Student: The target is 6-carboxy-5,6,7,8-tetrahydropterin synthase, from Myxococcota.
Target sequence: MWEISQETCFAAAHQLRLAPGEGERLHGHNWRVKATVRASRLDDRGFVLDFNDLGRILRELVEPYEHVFLNEIAPYDDVNPSAENIARVVADALAAKIDDARVSVNRVELWENDTCAATYFRS
Starting binder: SEKRMMRLMAFIIAYLQPEVDREKTDAEVQEIVDAVKAEKGLDYTPEDVREALQQIKDNGDAFDPGR

Folding the sequences together gives this model.
């Protein structure tokens, strides 16, 4: 069993939906995103995937988040744009593009900063 | 509108990051106007940017590491 990972980042603001009159203020973060993909066997090149392909797909998925108010971007117009929910949404979207019989997205890790992170495991 | 202002405020916070807390010159305000046009295709005035910066300050909105 092998895993590979790739990282990207985006800067965006969010406002968590809390109790009325007690909602979180508008906050921006440099979000760091790490996706980990698994395979039980390597391809003809000896890869799980090409790192550049994984990085490109991950970048494309988060590019719409760059310099936006996340609360206006589906599905965050419905679910709270918490680190936990963002990690899940990105992981599921990545799996829809990557998963096949050999290769699967295992997890996405999302950092709000150097110390605060959420991880969503697909399995 | 309120949504239009929130969109600008979010752009500013994410674009300027910790620099959002520092006072901006007219040239820096114009740079923000140009950046949001270039990146998002959205038209704002220097007055809109000044209002957004004032609201960020008044509300205590920030580039912040925690929830």
């Amino acid at each position: 069993m092998w895993e590979i990972s790739q990282e990207t980042c985006f800067a965006a603001a969010h406002q968590l939906r809390l109790a009325p009159g007690e909602g979180e203020r508008l906050h921006g973060h440099n979000w760091r995103v790490k996706a980990t993909v698994r395979a039980s066997r390597l391809d003809d090149r000896g890869f799980v995937l090409d790192f550049n392909d994984l990085g490109r797909i991950l970048r494309e998925l988060v590019e719409p988040y760059e310099h936006v108010f996340l609360n206006e971007i589906a599905p965050y117009d419905d679910v709270n744009p918490s680190a936990e929910n963002i990690a899940r949404v990105v992981a599921d979207a990545l799996a829809a593009k990557i998963d096949d019989a050999r290769v699967s997205v295992n997890r996405v890790e999302l950092w709000e900063n150097d110390t605060c992170a959420a991880t969503y495991f697909r399995s | 509108s309120e949504k239009r202002m929130m969109r600008l405020m979010a752009f500013i916070i994410a674009y300027l990051q910790p620099e959002v807390d520092r006072e901006k010159t007219d040239a820096e305000v114009q740079e923000i106007v140009d950046a949001v046009k270039a990146e998002k295709g959205l038209d704002y005035t220097p007055e809109d940017v000044r209002e957004a910066l004032q609201q960020i300050k008044d509300n205590g909105d920030a580039f912040d590491p925690g929830r």

Tutor: The structures are modelled, and every effect on binding we discuss comes from a computed interface score, not from an experiment.

Student: The first mutant is R7H+I13W+G60Y+D64T. In the binder's first helix, R7 forms a salt bridge with the target's E72 and I13 packs against the target's L26. In the loop near the binder's C-terminus, G60 only grazes the target's R25, and D64 pairs backbone to backbone with the target's G28. What happens?

Tutor: The predicted effect is strongly negative, so the starting design stays the best design so far. The model can't settle this mutant against the target, so there are no new contacts to read. One plausible factor is size, since tryptophan and tyrosine are far bulkier than the isoleucine and glycine they replace, but four changes together can't be told apart.

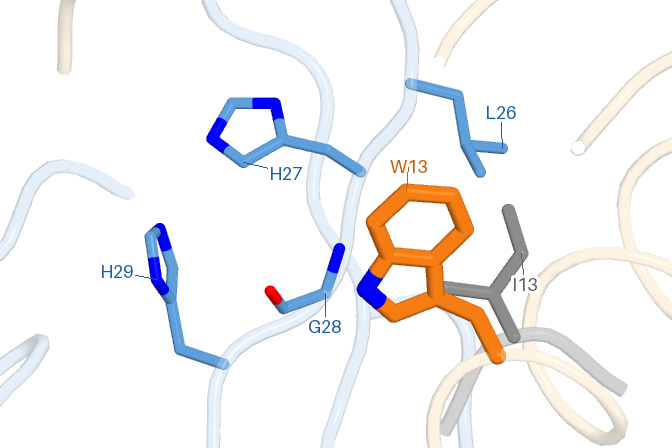
Close-up of I13W, with the old side chain in gray, the new one in orange and the target's L26, H27, G28 and H29 in blue. Here and below, any dashes link polar atoms that lie close in one sampled model; only those that persist from model to model count as bonds in the text.

Student: Next, Y15F alone. Y15 is near the end of the first helix, with its ring against the target's H67. Does losing the hydroxyl matter?

Tutor: Hardly: predicted binding is about unchanged, and Y15 is kept. F15 touches H67 only lightly. The hydroxyl probably contributes little here, as Y15 makes no hydrogen bond to the target in the model.

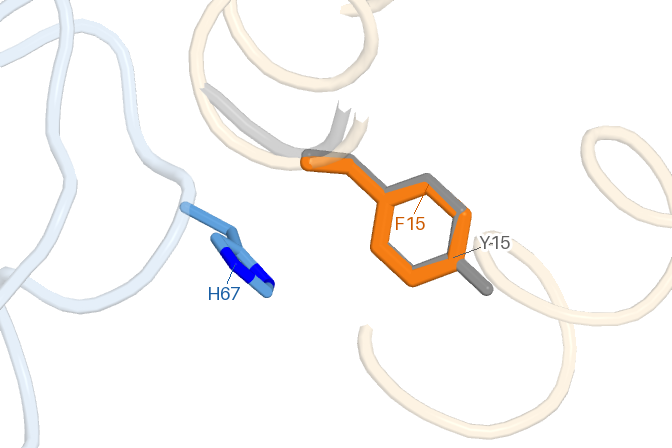
Close-up of Y15F beside the target's H67.

Student: Then R7L+F11L+A62V+D64S. R7 has its salt bridge with E72, F11 packs on the target's H67 from the first helix, and in the C-terminal loop A62 pairs by backbone with the target's L26 and G28, while D64 does so with G28.

Tutor: This is expected to hurt binding badly, and none of it is carried forward. No reliable placement comes out of the model. Leucine at 7 has no charge to offer E72, which may be part of the problem, though the blame can't be assigned within the group.

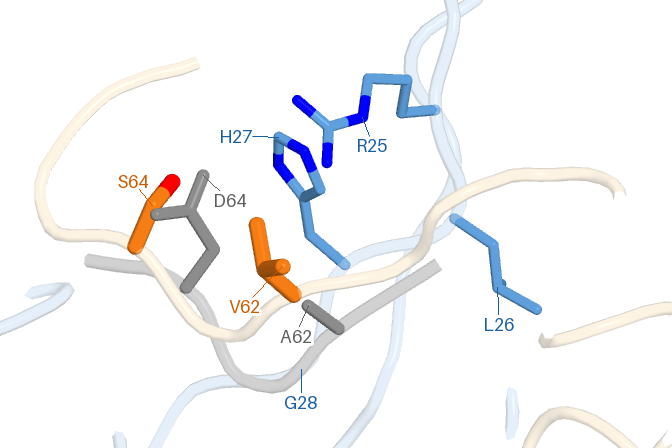
Close-up of D64S and A62V, with the target's R25, L26, H27 and G28.

Student: What about A14L+Y15T+A62I+F63V? A14 is a small residue in the first helix, packed against the target's A11, A12 and H67. Y15 also meets H67, A62 has its backbone pairing with L26 and G28, and F63 lays its ring on the target's G28, H29 and N30.

Tutor: Much weaker predicted binding, so the best design so far is unchanged. Again the model finds no dependable position for the binder. Leucine may be too large where A14 sits close to the target, but F63 loses its aromatic ring in the same mutant, so the cause stays open.

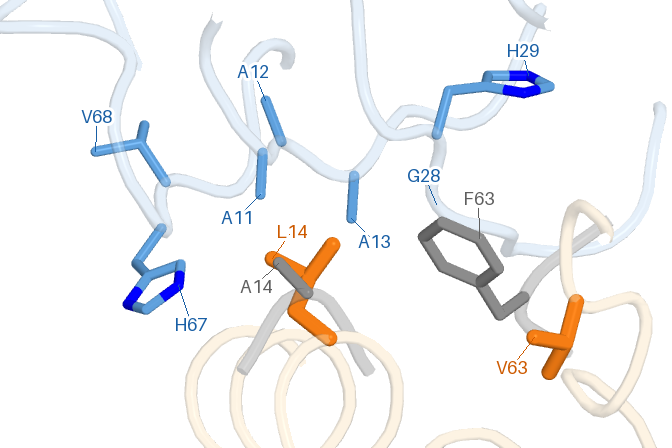
Close-up of A14L and F63V, with the target's A11, A12, A13, G28, H29, H67 and V68.

Student: A62L tests that loop position alone. A62 touches the target through its backbone, pairing with L26 and G28.

Tutor: Predicted binding is weaker, a plain loss though not a collapse, and A62 stays. L62 keeps both backbone pairings, so the listed contacts don't explain the drop. The larger side chain may simply fit poorly.

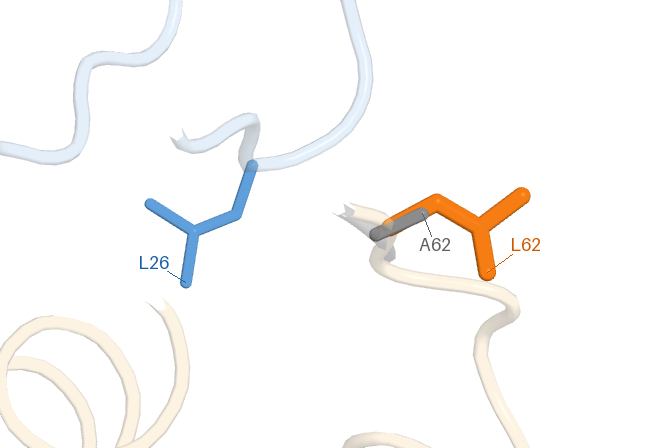
Close-up of A62L beside the target's L26.

Student: Now K3L, at the start of the first helix. K3 has only a faint contact with the target's E72.

Tutor: The change is expected to help, so K3L is carried forward and this becomes the best design so far. L3 packs on the target's F69 and E72, and the binder's E39, in the second helix, now also packs on H67. A greasy side chain probably suits F69 better than a charged one does.

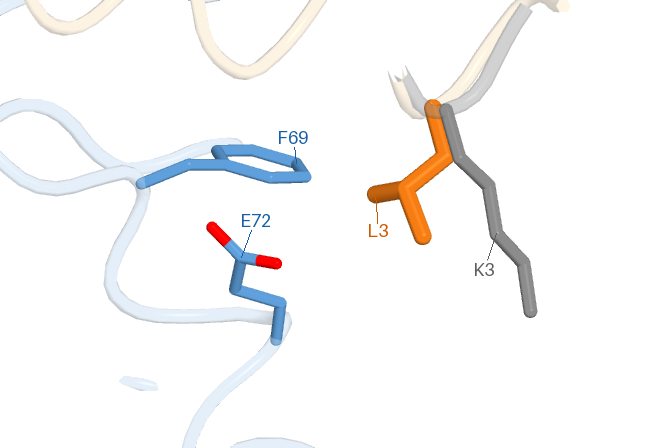
Close-up of K3L, with the target's F69 and E72.

Student: On that design, R7I. R7 packs on E72 and forms a salt bridge with it.

Tutor: The predicted effect is strongly negative, and R7 is kept. I7 merely grazes the target's F69, and the contact with E72 is gone. Because this change stands alone, the loss belongs to position 7, and the likely reason is charge: isoleucine can't pair with an acidic residue.

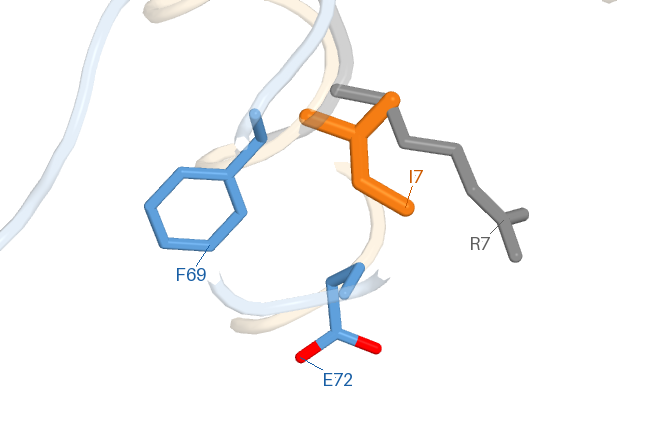
Close-up of R7I, with the target's F69 and E72.

Student: And I13H? I13 sits in the first helix, packed against the target's L26.

Tutor: Predicted binding falls a long way, and I13 remains. The model has no firm placement for this mutant. Histidine is more polar than isoleucine, so it is probably a poorer partner for a greasy leucine.

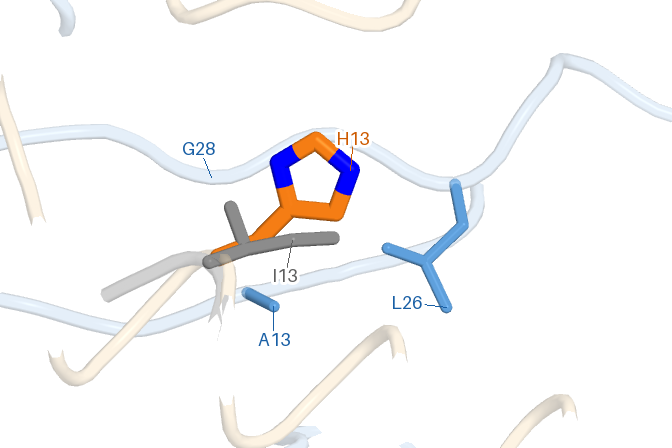
Close-up of I13H, with the target's A13, L26 and G28.

Student: The next mutant is F11Q+N59R+D64N+P65D. F11 packs on H67. N59, at the end of the third helix, makes a backbone hydrogen bond to the target's R25. D64 pairs with G28 and hydrogen-bonds to the target's H29 and N113, and P65 packs on the target's H27.

Tutor: It is expected to hurt a great deal, so nothing is carried forward. The binder's position is too uncertain to give contacts. Glutamine lacks the ring that F11 sets against H67, which may matter, but any of the four changes could be responsible.

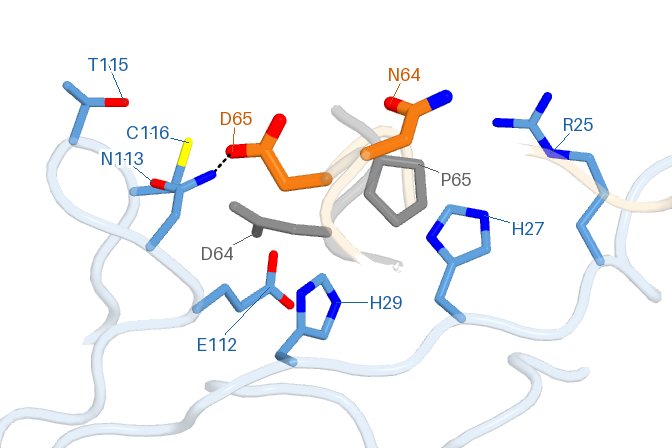
Close-up of P65D and D64N, with the target's R25, H27, H29, E112, N113, T115 and C116.

Student: How about A10K+A62T+F63S+R67H? A10 packs on F69 from the first helix, A62 pairs with G28 through its backbone, F63 covers G28, H29 and N30, and R67, the last residue, forms a salt bridge with the target's E84.

Tutor: Far weaker in prediction, and the best design so far stands. The model doesn't commit to a bound arrangement. A charged lysine in place of the small A10 beside F69 is one possible culprit, but the group doesn't isolate it.

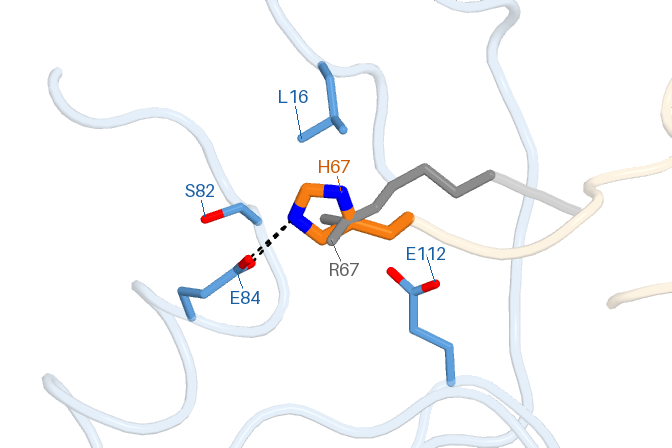
Close-up of R67H, with the target's L16, S82, E84 and E112.

Student: P65L on its own? P65 is in the C-terminal loop, against H27.

Tutor: There is no real difference in predicted binding, and P65 is retained. L65 still packs on H27 and gains a backbone hydrogen bond to H29, while the neighbouring D64 loses its own bond to H29. That looks like an even trade.

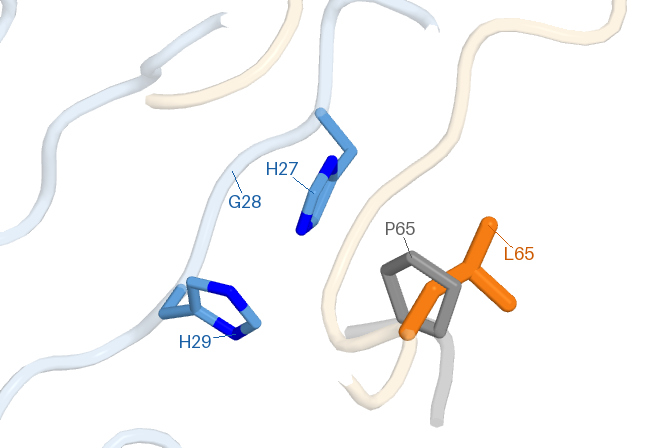
Close-up of P65L, with the target's H27, G28 and H29.

Student: Then M6K+Q17G+L42E+A62T. M6 packs on L26 and F69 from the first helix. Q17, in the loop after that helix, hydrogen-bonds to the target's N30. L42, in another loop, has no steady contact, and A62 has its pairing with G28.

Tutor: Taken together, the predicted effect is close to nil, and none of the four is adopted. K6 hydrogen-bonds to the target's Q15 and still packs on F69, though no longer on L26. G17 and E42 have no lasting contact, while T62 pairs with both L26 and G28. Elsewhere, L3 loses E72 and E39 loses its packing on H67. Gains and losses may cancel, so this doesn't show that each change is harmless.

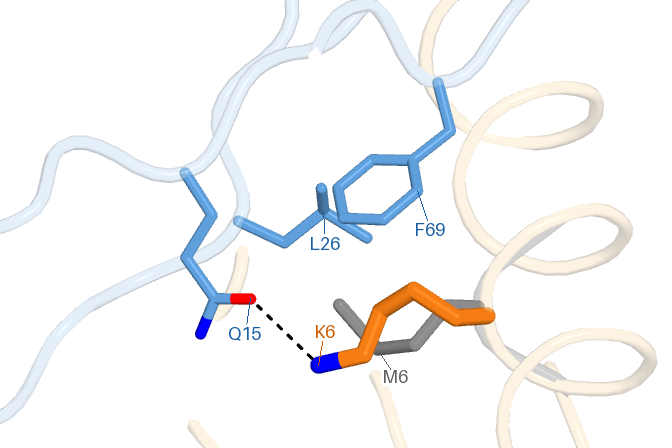
Close-up of M6K, with the target's Q15, L26 and F69.

Student: A10S+I13M+A62V+F63N comes next. A10 packs on F69, I13 on L26, and F63 on G28, H29 and N30, while A62 pairs with G28.

Tutor: A large predicted loss, so the best design so far doesn't change. The modelled complex is too unsure to interpret. Replacing F63's ring with a small polar side chain may be costly, but that is only one of four suspects.

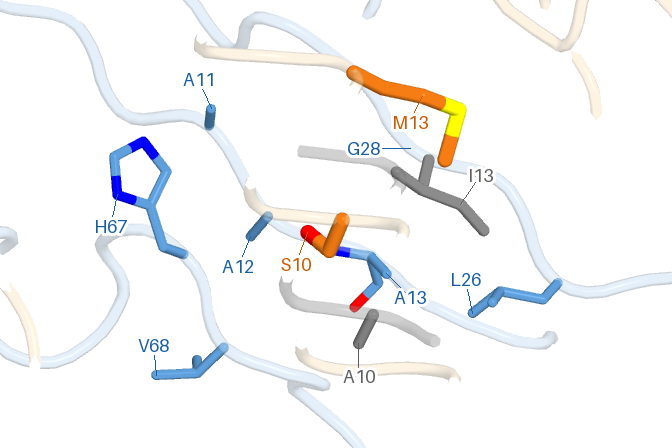
Close-up of A10S and I13M, with the target's A11, A12, A13, L26, G28, H67 and V68.

Student: D64G removes a whole side chain. D64 pairs with G28 and hydrogen-bonds to H29 and N113.

Tutor: Even so, predicted binding stays about level, and D64 is kept. G64 makes only slight contact with H27, and P65 loses its packing there, but R67 gains a backbone hydrogen bond to the target's H14. That new bond may make up for some of what is lost.

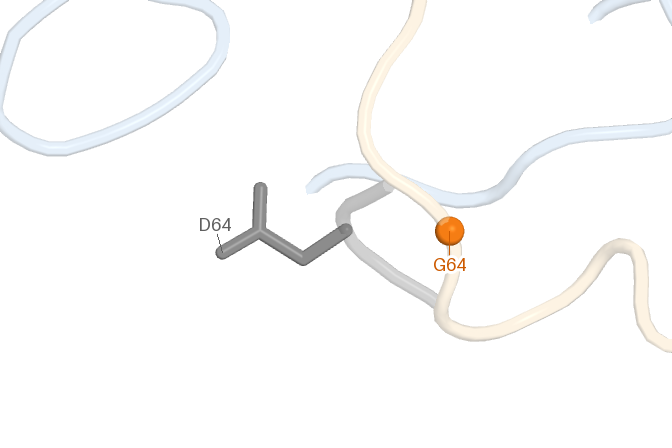
Close-up of D64G, with the old binder laid onto the new pose and no target residue close enough to be drawn.

Student: Now R7A+A62F+P65E+R67E. R7 and R67 form salt bridges with E72 and E84, A62 pairs with G28, and P65 packs on H27.

Tutor: This one is expected to hurt severely, and it is set aside. The model gives no trustworthy contacts. Charge is a likely factor, since R7A gives up a positive charge near E72 and R67E puts a negative one near E84, though the shares can't be separated.

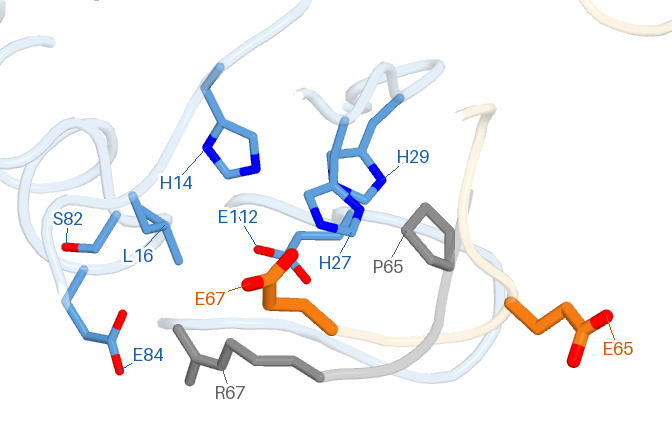
Close-up of R67E and P65E, with the target's H14, L16, H27, H29, S82, E84 and E112.

Student: And M9K+Q17K+A62S+D64E? M9, in the first helix, packs on L26. Q17 hydrogen-bonds to N30, A62 pairs with G28, and D64 pairs with G28 and also bonds to H29 and N113.

Tutor: Predicted binding is stronger, so all four changes are carried forward in a new best design so far. K9 still packs on L26, K17 keeps its bond to N30 and packs on it too, and S62 pairs with both L26 and G28. E64 keeps the G28 pairing and packs on H29, giving up the bonds to H29 and N113. Nearby, P65 loses H27, G66 gains a backbone bond to H29, and R67 gains one to H14 plus a salt bridge with the target's E112. That added charge pairing may help, but no single change earns the credit.

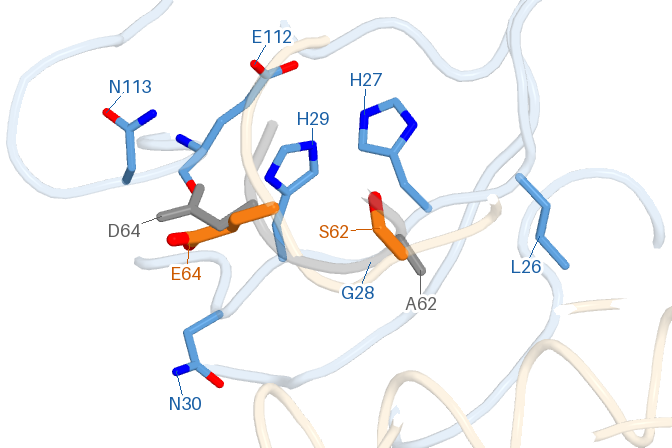
Close-up of D64E and A62S, with the target's L26, H27, G28, H29, N30, E112 and N113.

Student: From there, K9R+D61E+S62N+F63S. K9 packs on L26. D61 packs on L26 too, and its side chain hydrogen-bonds to L26's backbone. S62 pairs with L26 and G28, and F63 lies on G28, H29 and N30.

Tutor: The predicted effect is strongly negative, and all four are dropped. R9 only skims L26, E61 packs there without the hydrogen bond, N62 has no lasting contact, and S63 bonds to R25 instead of covering its old neighbours. K17 now reaches G28 and H29, and P65 regains H27, but L3 loses F69 and E72, and M6 loses L26. Serine can't replace the broad contact of an aromatic ring, which probably accounts for part of the loss.

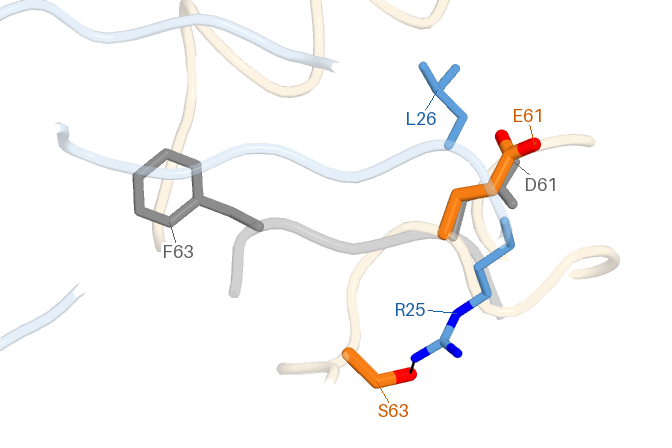
Close-up of F63S and D61E, with the old binder laid onto the new pose and the target's R25 and L26.

Student: So which design ends up best?

Tutor: The one carrying K3L+M9K+Q17K+A62S+D64E, with a large predicted improvement over the start.
Final binder: SELRMMRLKAFIIAYLKPEVDREKTDAEVQEIVDAVKAEKGLDYTPEDVREALQQIKDNGDSFEPGR

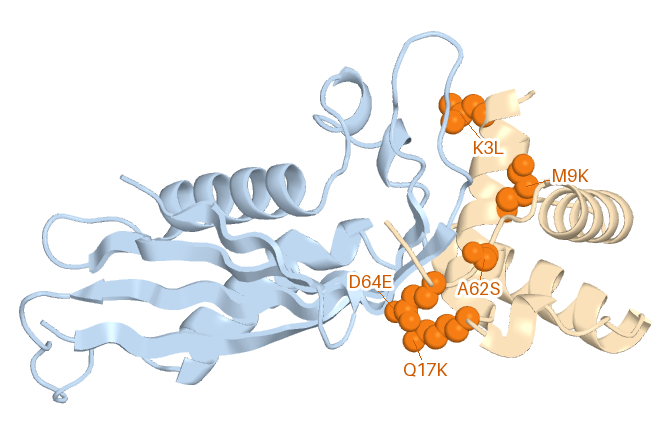
The whole final complex, with the target in pale blue, the binder in pale orange and the side chains that differ from the start as orange spheres.

Student: What does this target want from a binder, then?

Tutor: The predictions favor a first helix that is greasy where it meets L26 and F69, with a positive charge for E72. The clearest evidence comes from single changes: leucine at 3 helps, arginine at 7 is needed over isoleucine, and isoleucine at 13 is far better than histidine. Position 9 accepts lysine within a winning group, so its packing on L26 doesn't demand methionine.

Small residues at 10 and 14 and an aromatic at 11 look sensible, but their replacements were only tried in groups. At 15, phenylalanine does as well as tyrosine.

In the C-terminal loop, the backbone pairing with L26 and G28 recurs in the better designs. A small residue suits position 62: leucine alone hurts, while serine belongs to the winning group. An aromatic at 63 is a good bet, since every mutant without it does far worse, though always alongside other changes. Position 64 is forgiving, with glycine about level with aspartate and glutamate part of the winning group. Position 65 tolerates leucine, while acidic residues there appear only in failing groups.

Arginine at 67 is worth keeping opposite E84 and E112, although that too rests on grouped changes. Above all, avoid removing the positive charge facing E72, putting a polar side chain at 13, or adding bulk at 62.